Redesigning a minibinder against a Gordonia DUF4406 protein

The target was a DUF4406 domain-containing protein from Gordonia.

Target sequence: MAAHRIYISGPMTGYPSFNFPAFEQAANMLRAIGYDVVSPHEFGEEGEGKSWADYLREDLIAMLDGCTAVATLTGWEESRGAQLEVHVASALEMRVERLEWWAAQPVFGSAV

Starting binder: DEEIERLKERIEFRLEILNALEDVIAELYEKAKEAKEEGSPRGKKLEAAAQILAALWVSAEAEFQEVEAELAEAERERRRRRN

This is the structural model for those sequences.
């Protein structure tokens, strides 16, 4: 049973601190369970002059090139970026589930 | 005039989306080529992702043309009112 590399998809713009605490909490939780995690809050590169489009590009590439699944955060349905991420991931038949669903899964034989 | 300015803002935003998708599509095709040269199965996934995004680009471009048509009509109406 191969471990997933999970991309965290959720709203950032318009939230206090770009919703960093929610992304950080989700990443910590999934990693503690045993998943590999890619989360845009950790990309950390401010890069002078980066536009919203540049960040969207980096996020999409990270998800599509590096990940096998998506965990969604509360509010993703109202985020243009997260909606696009989920749409593309779903069309590629990647597993897309809410954070809570992932947290409940029997990873590494959670029956141990 | 407020309507014209709002339409211009919508056009600018939609252009940003089109440019972002074009860049991602191009990068995905390059990564797919690299993955296929390495014998990696990721190449097919990346190519499929690029194709899905290309379809989204076509839809977004059609919507952009609709907004451009709205702006052109609004500008023609403005000229008529000023005459």
């Amino acid at each position: 049973m191969a471990a997933h590399r999970i991309y965290i998809s959720g709203p950032m713009t318009g939230y206090p601190s770009f919703n960093f605490p929610a992304f950080e909490q989700a990443a910590n939780m999934l990693r503690a369970i045993g998943y590999d995690v890619v989360s845009p809050h950790e990309f950390g590169e401010e890069g002078e002059g980066k536009s919203w489009a540049d960040y969207l590009r980096e996020d999409l590439i990270a998800m599509l090139d590096g990940c096998t699944a998506v965990a969604t955060l509360t509010g993703w349905e109202e985020s243009r970026g997260a909606q696009l991420e989920v749409h593309v991931a779903s069309a590629l038949e990647m597993r897309v589930e809410r954070l809570e669903w992932w947290a409940a899964q029997p990873v590494f034989g959670s029956a141990v | 005039d407020e309507e014209i300015e709002r339409l211009k803002e919508r056009i600018e935003f939609r252009l940003e989306i089109l440019n972002a998708l074009e860049d991602v599509i191009a990068e995905l095709y390059e990564k797919a080529k690299e993955a296929k040269e390495e014998g990696s199965p990721r190449g097919k996934k990346l190519e499929a992702a690029a194709q899905i995004l290309a379809a989204l680009w076509v839809s977004a471009e059609a919507e952009f043309q609709e907004v451009e048509a709205e702006l052109a009509e609004a500008e023609r109406e403005r000229r008529r009112r000023r005459n």

Nothing here was measured; all structures and effects on binding are computed predictions.

1. The starting binder was the first template, meaning the best design so far, and received E27G and K31F. Its Glu27 and Lys31 formed salt bridges with target Arg57 and Asp65, respectively, and both touched target Ile61. The variant's predicted engagement with the target faded. No reliable pose emerged, but losing both charge pairs was a plausible cause.

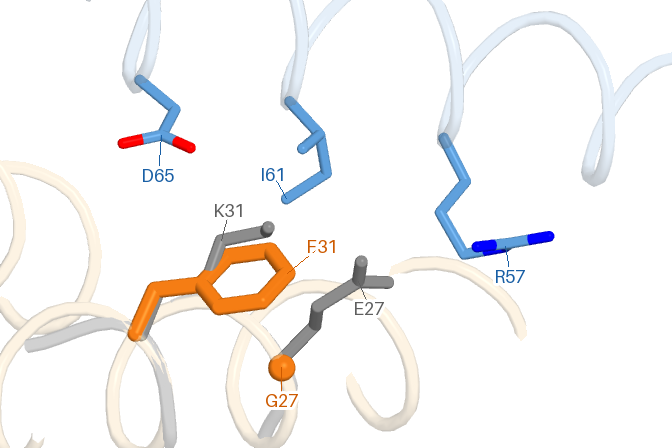
E27G and K31F overlaid on the template's pose, with old side chains gray, new ones orange, and target Arg57, Ile61 and Asp65 blue. In every panel, a dashed line is a polar contact in that particular model; some don't hold up in repeat predictions, and the text doesn't count them.

2. E16M and V24Y replaced a glutamate touching target Ala53 and a valine resting on target Arg57 and Leu60. With both applied, predicted binding went down sharply. The complex could not be modelled with confidence, though tyrosine may have been too large for the valine's place.

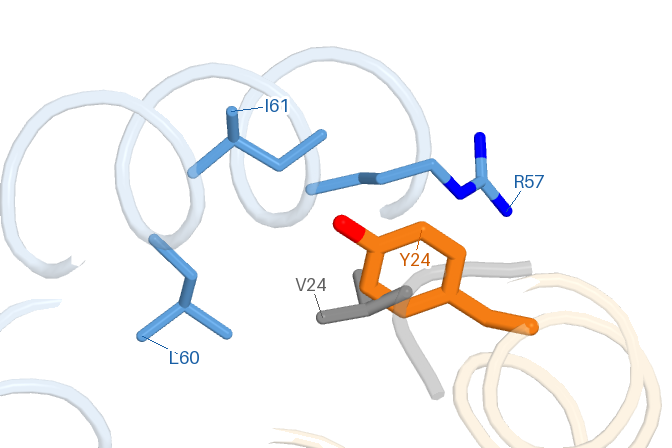
V24Y beside target Arg57, Leu60 and Ile61.

3. A20V enlarged a first-helix alanine that touched only target Ala53. According to the prediction, this variant bound better, and it became the template. Val20 reached target Leu56 and Arg57 as well as Ala53, suggesting that its branched side chain filled spare room. Binder Asp23 also settled against target Arg57.

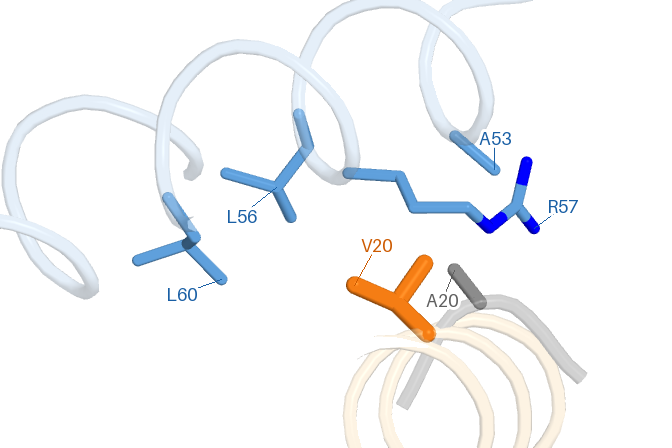
A20V among target Ala53, Leu56, Arg57 and Leu60.

4. L46F changed a second-helix leucine lying against target Asp65. The computed effect on binding was strongly unfavorable. Phe46 still touched that aspartate, so the contacts did not explain the loss.

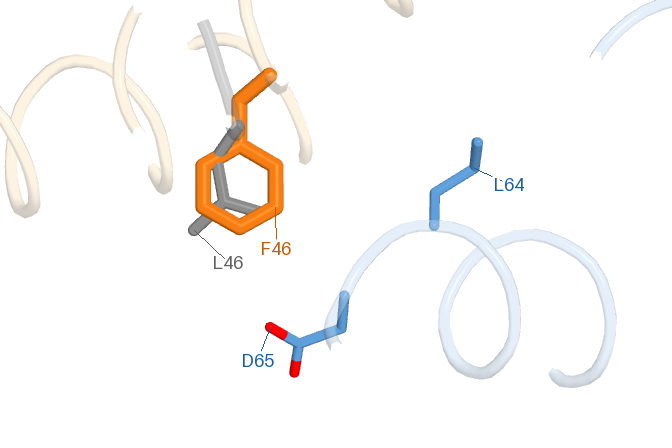
L46F next to target Leu64 and Asp65.

5. L46M was paired with L53Y, replacing the leucine beside target Asp65 and another touching target Leu64 and Val88. Engineered into the template, these mutations greatly loosened predicted binding. The binder's placement was uncertain; a bulky, hydroxyl-bearing ring may have suited that nonpolar patch poorly, but the methionine could also have contributed.

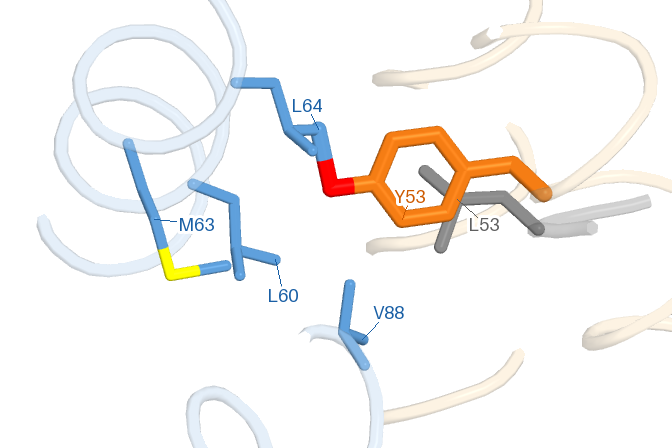
L53Y with target Leu60, Met63, Leu64 and Val88.

6. E16A and V24T altered a glutamate now against target Trp52 and a valine spanning target Arg57, Leu60 and Ile61. This form was predicted to grip less tightly. Ala16 only grazed the tryptophan, and Thr24 retained just the isoleucine. Threonine is about valine's size, so its polarity may have mattered, as may the shortening at binder position 16.

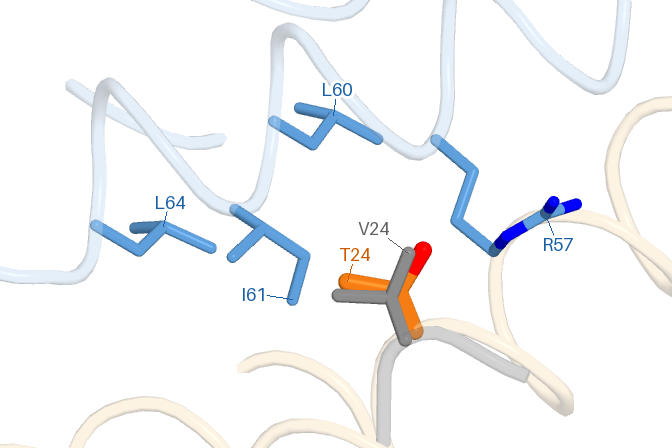
V24T facing target Arg57, Leu60, Ile61 and Leu64.

7. I17L and A49G changed residues touching target Trp52 and Leu92, respectively. Predicted engagement intensified, and both mutations entered the template. Leu17 stayed on the tryptophan, Gly49 made little contact, and binder Ile52 gained target Val88. Either a better-fitting leucine or the room left by glycine could have helped.

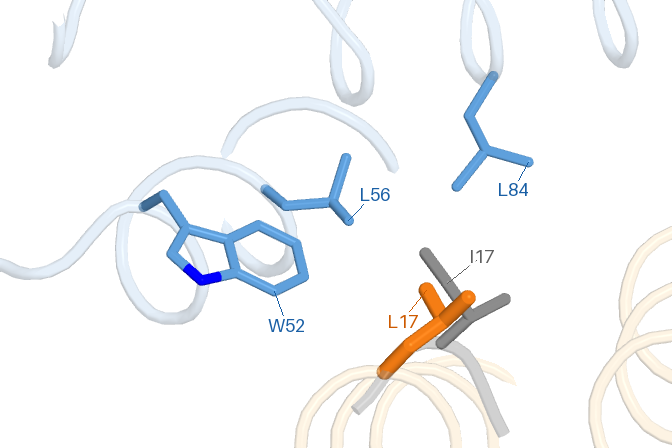
I17L near target Trp52, Leu56 and Leu84.

8. E16S and V24E replaced the glutamate on target Trp52 and the valine on target Arg57 and Leu60. When they were applied, computed binding fell steeply, with no dependable pose. Putting a carboxylate against nonpolar surface was probably costly despite the nearby arginine, although the serine's share was unknown.

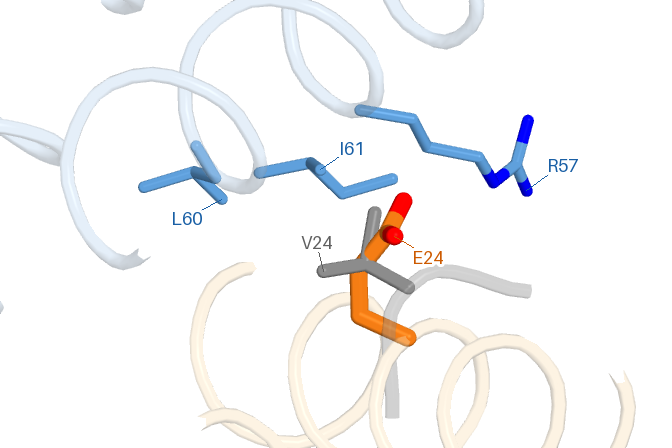
V24E alongside target Arg57, Leu60 and Ile61.

9. L46G and I52Y exchanged the leucine on target Asp65 and an isoleucine covering target Val88, Ala91 and Leu92. The prediction had this variant binding worse than the template. Tyr52 kept those partners and hydrogen-bonded to target His87, but Gly46 scarcely reached the target, and binder Lys31 lost its salt bridge to target Asp65. Such losses, or glycine's tendency to weaken helices, may have outweighed the new bond.

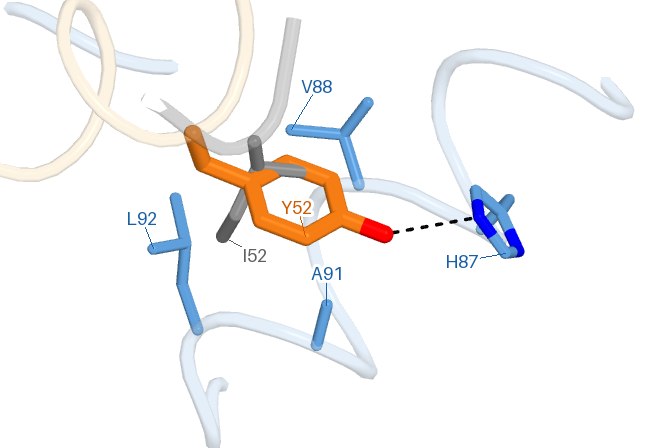
I52Y with target His87, Val88, Ala91 and Leu92.

10. R42N replaced an arginine salt-bridged to target Asp65. The predicted effect was roughly neutral, and the template kept its arginine. Asn42 hydrogen-bonded to the same aspartate, suggesting that an uncharged polar partner could serve here.

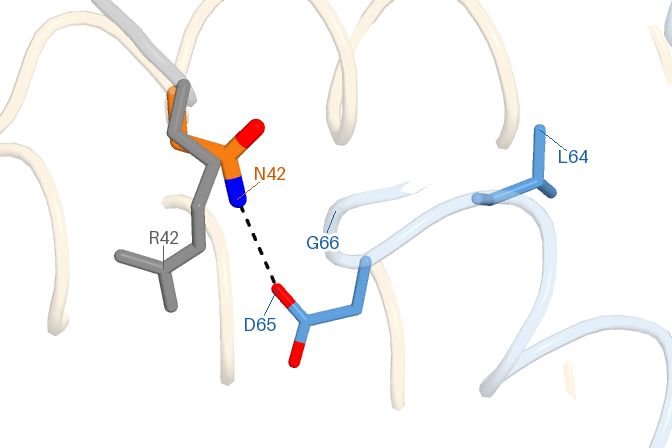
R42N by target Leu64, Asp65 and Gly66.

11. L17S and L21V shortened two leucines, the first lying on target Trp52 and the second only brushing target Leu84. Built into the template, they loosened modelled binding considerably. Ser17 hardly met the tryptophan, while Val21 remained marginal. Lost hydrophobic cover for the indole ring seemed the likelier cause, though neither mutation was tested alone.

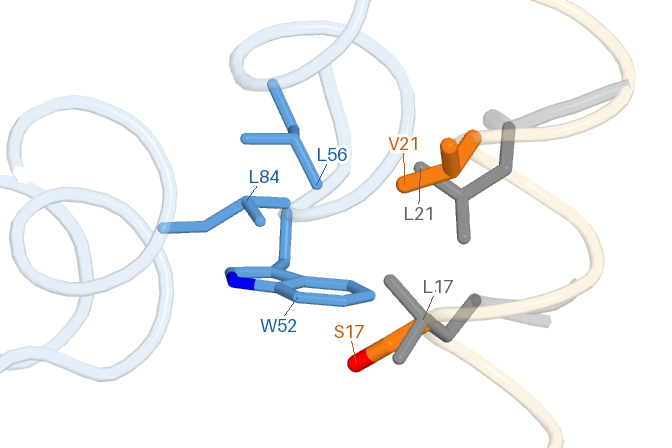
L17S and L21V near target Trp52, Leu56 and Leu84.

12. E16R and R42L changed the glutamate against target Trp52 and the arginine paired with target Asp65. This form was expected to grip far less tightly. Both new residues made only glancing contact. Unlike asparagine, leucine had no side-chain hydrogen bond to offer the aspartate, which may have compounded the poorer packing on the tryptophan.

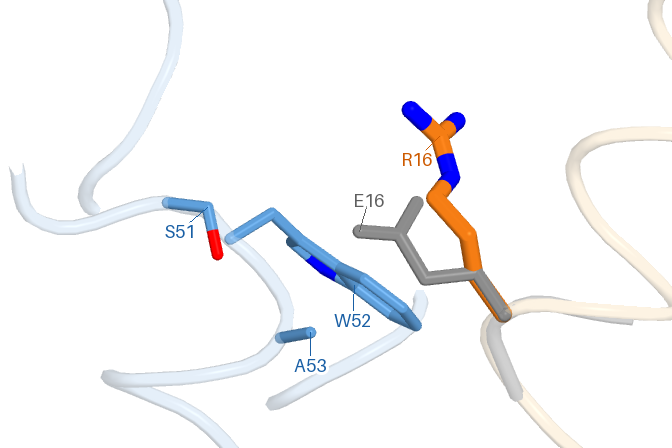
E16R beside target Ser51, Trp52 and Ala53.

13. K31R and K45Q replaced two binder lysines. Lys31 touched target Ile61 and paired with Asp65, while Lys45 touched target Met94 and hydrogen-bonded to the target backbone at Cys67. Engagement was predicted to strengthen, and both mutations were carried forward. Arg31 kept the salt bridge, and Gln45 bonded to the target backbone at both Leu64 and Cys67. An amide can donate and accept hydrogen bonds, which may have suited this site, but the arginine could share the credit.

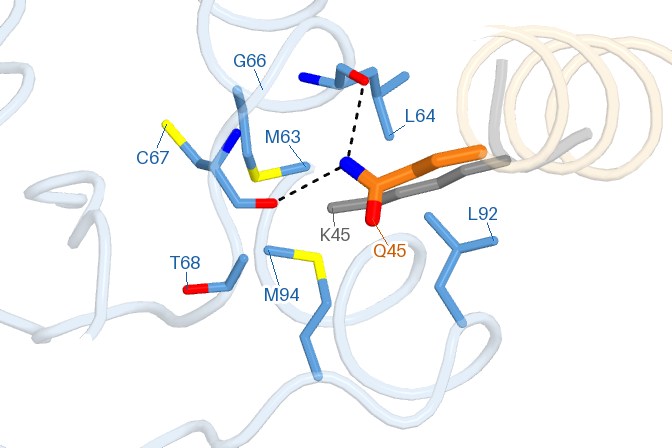
K45Q amid target Leu64, Gly66, Cys67 and Met94.

14. V20Y and I52L altered the valine on target Ala53, Leu56 and Arg57 and the isoleucine on target Val88, Ala91 and Leu92. With these in place, predicted binding dropped sharply. Tyr20 added target Leu60 and a hydrogen bond to the target's Leu56 backbone, but binder Asp23 lost a salt bridge to target Arg57, and binder Val24 left target Leu60. The ring may have crowded its neighbors, although binder Leu52 also fell short of target Leu92.

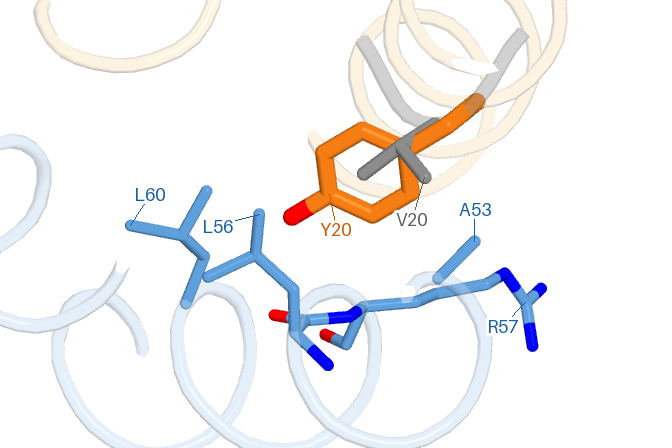
V20Y among target Ala53, Leu56, Arg57 and Leu60.

15. V24Q alone replaced the valine contacting target Arg57, Leu60 and Ile61. By the prediction, the variant bound far worse than the template. Gln24 hydrogen-bonded to the backbone of target Arg57 but gave up target Leu60. This single change suggested that compact nonpolar packing mattered more here than a hydrogen bond, consistent with the earlier substitutions.

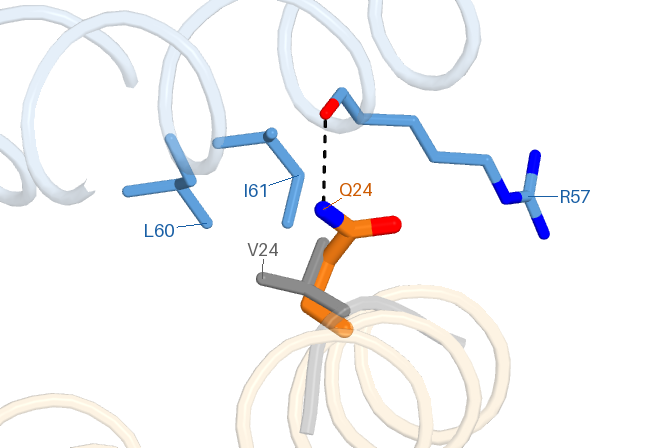
V24Q facing target Arg57, Leu60 and Ile61.

16. V20Y and V24Y replaced both valines, which together covered target Ala53, Leu56, Arg57, Leu60 and Ile61. The modelled effect on binding was highly unfavorable. Tyr20 shifted toward target Trp52, while Tyr24 left target Ile61 and hydrogen-bonded to the target backbone at Ala53. Binder Glu16 and Asp23 lost their packing contacts, as though the rings had unseated the helix.

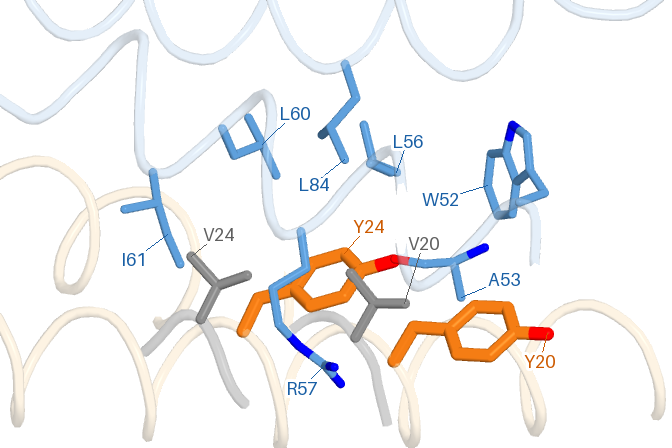
V20Y and V24Y with target Trp52, Ala53, Leu56, Arg57, Leu60 and Ile61.

17. R10D and F13Y changed an arginine with no persistent target contact and a phenylalanine lying against target Trp52 and Arg80. This form was predicted to grip more tightly and became the template. Tyr13 kept the same partners and Asp10 found none, so the contacts left the gain unexplained.

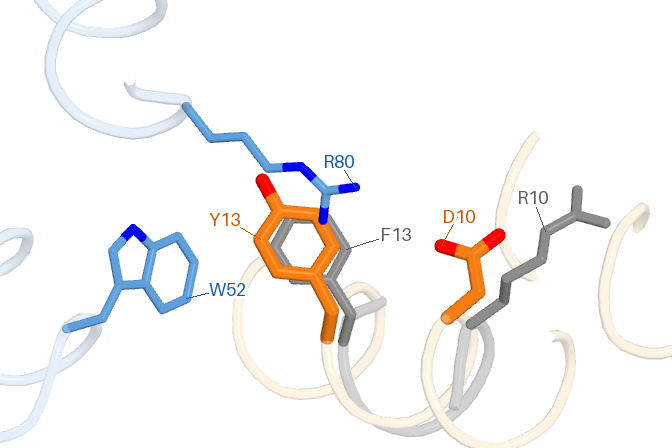
R10D and F13Y, shown with target Trp52 and Arg80.

The best design was variant 17, which carried R10D, F13Y, I17L, A20V, K31R, K45Q and A49G. It was predicted to bind far better than the starting binder, with a confidently modelled interface.

Final binder: DEEIERLKEDIEYRLELLNVLEDVIAELYERAKEAKEEGSPRGKQLEAGAQILAALWVSAEAEFQEVEAELAEAERERRRRRN

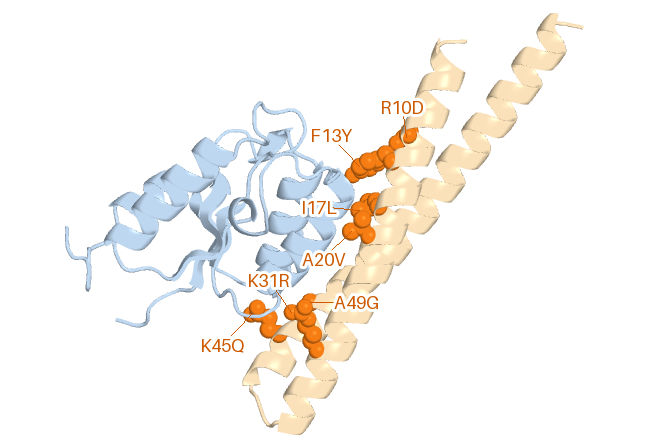
The final complex, with the target pale blue, the binder pale orange, and side chains that differ from the start as orange spheres.

The predictions favored compact hydrophobic residues at binder positions 20 and 24, facing the target helix from Ala53 to Ile61. Valine did best at both. Every variant with tyrosine at either position, or a polar or charged residue at 24, fared worse. Around target Trp52, the favored binder combination was an aromatic ring at 13, glutamate at 16 and leucine at 17, although each of these positions was changed only alongside another.

Beside this core, the predictions favored complementary polar groups on the binder: Asp23 for target Arg57, a positive charge at 31 and a hydrogen-bond donor at 42 for target Asp65, and Gln45 for the neighboring target backbone. Binder Leu28, Ile52 and Leu56 supplied aliphatic packing on target Leu64, the Val88 to Leu92 patch and His87, respectively, while binder position 46 was best left as leucine. The predictions argued against trading this close fit for larger rings or extra hydrogen bonds.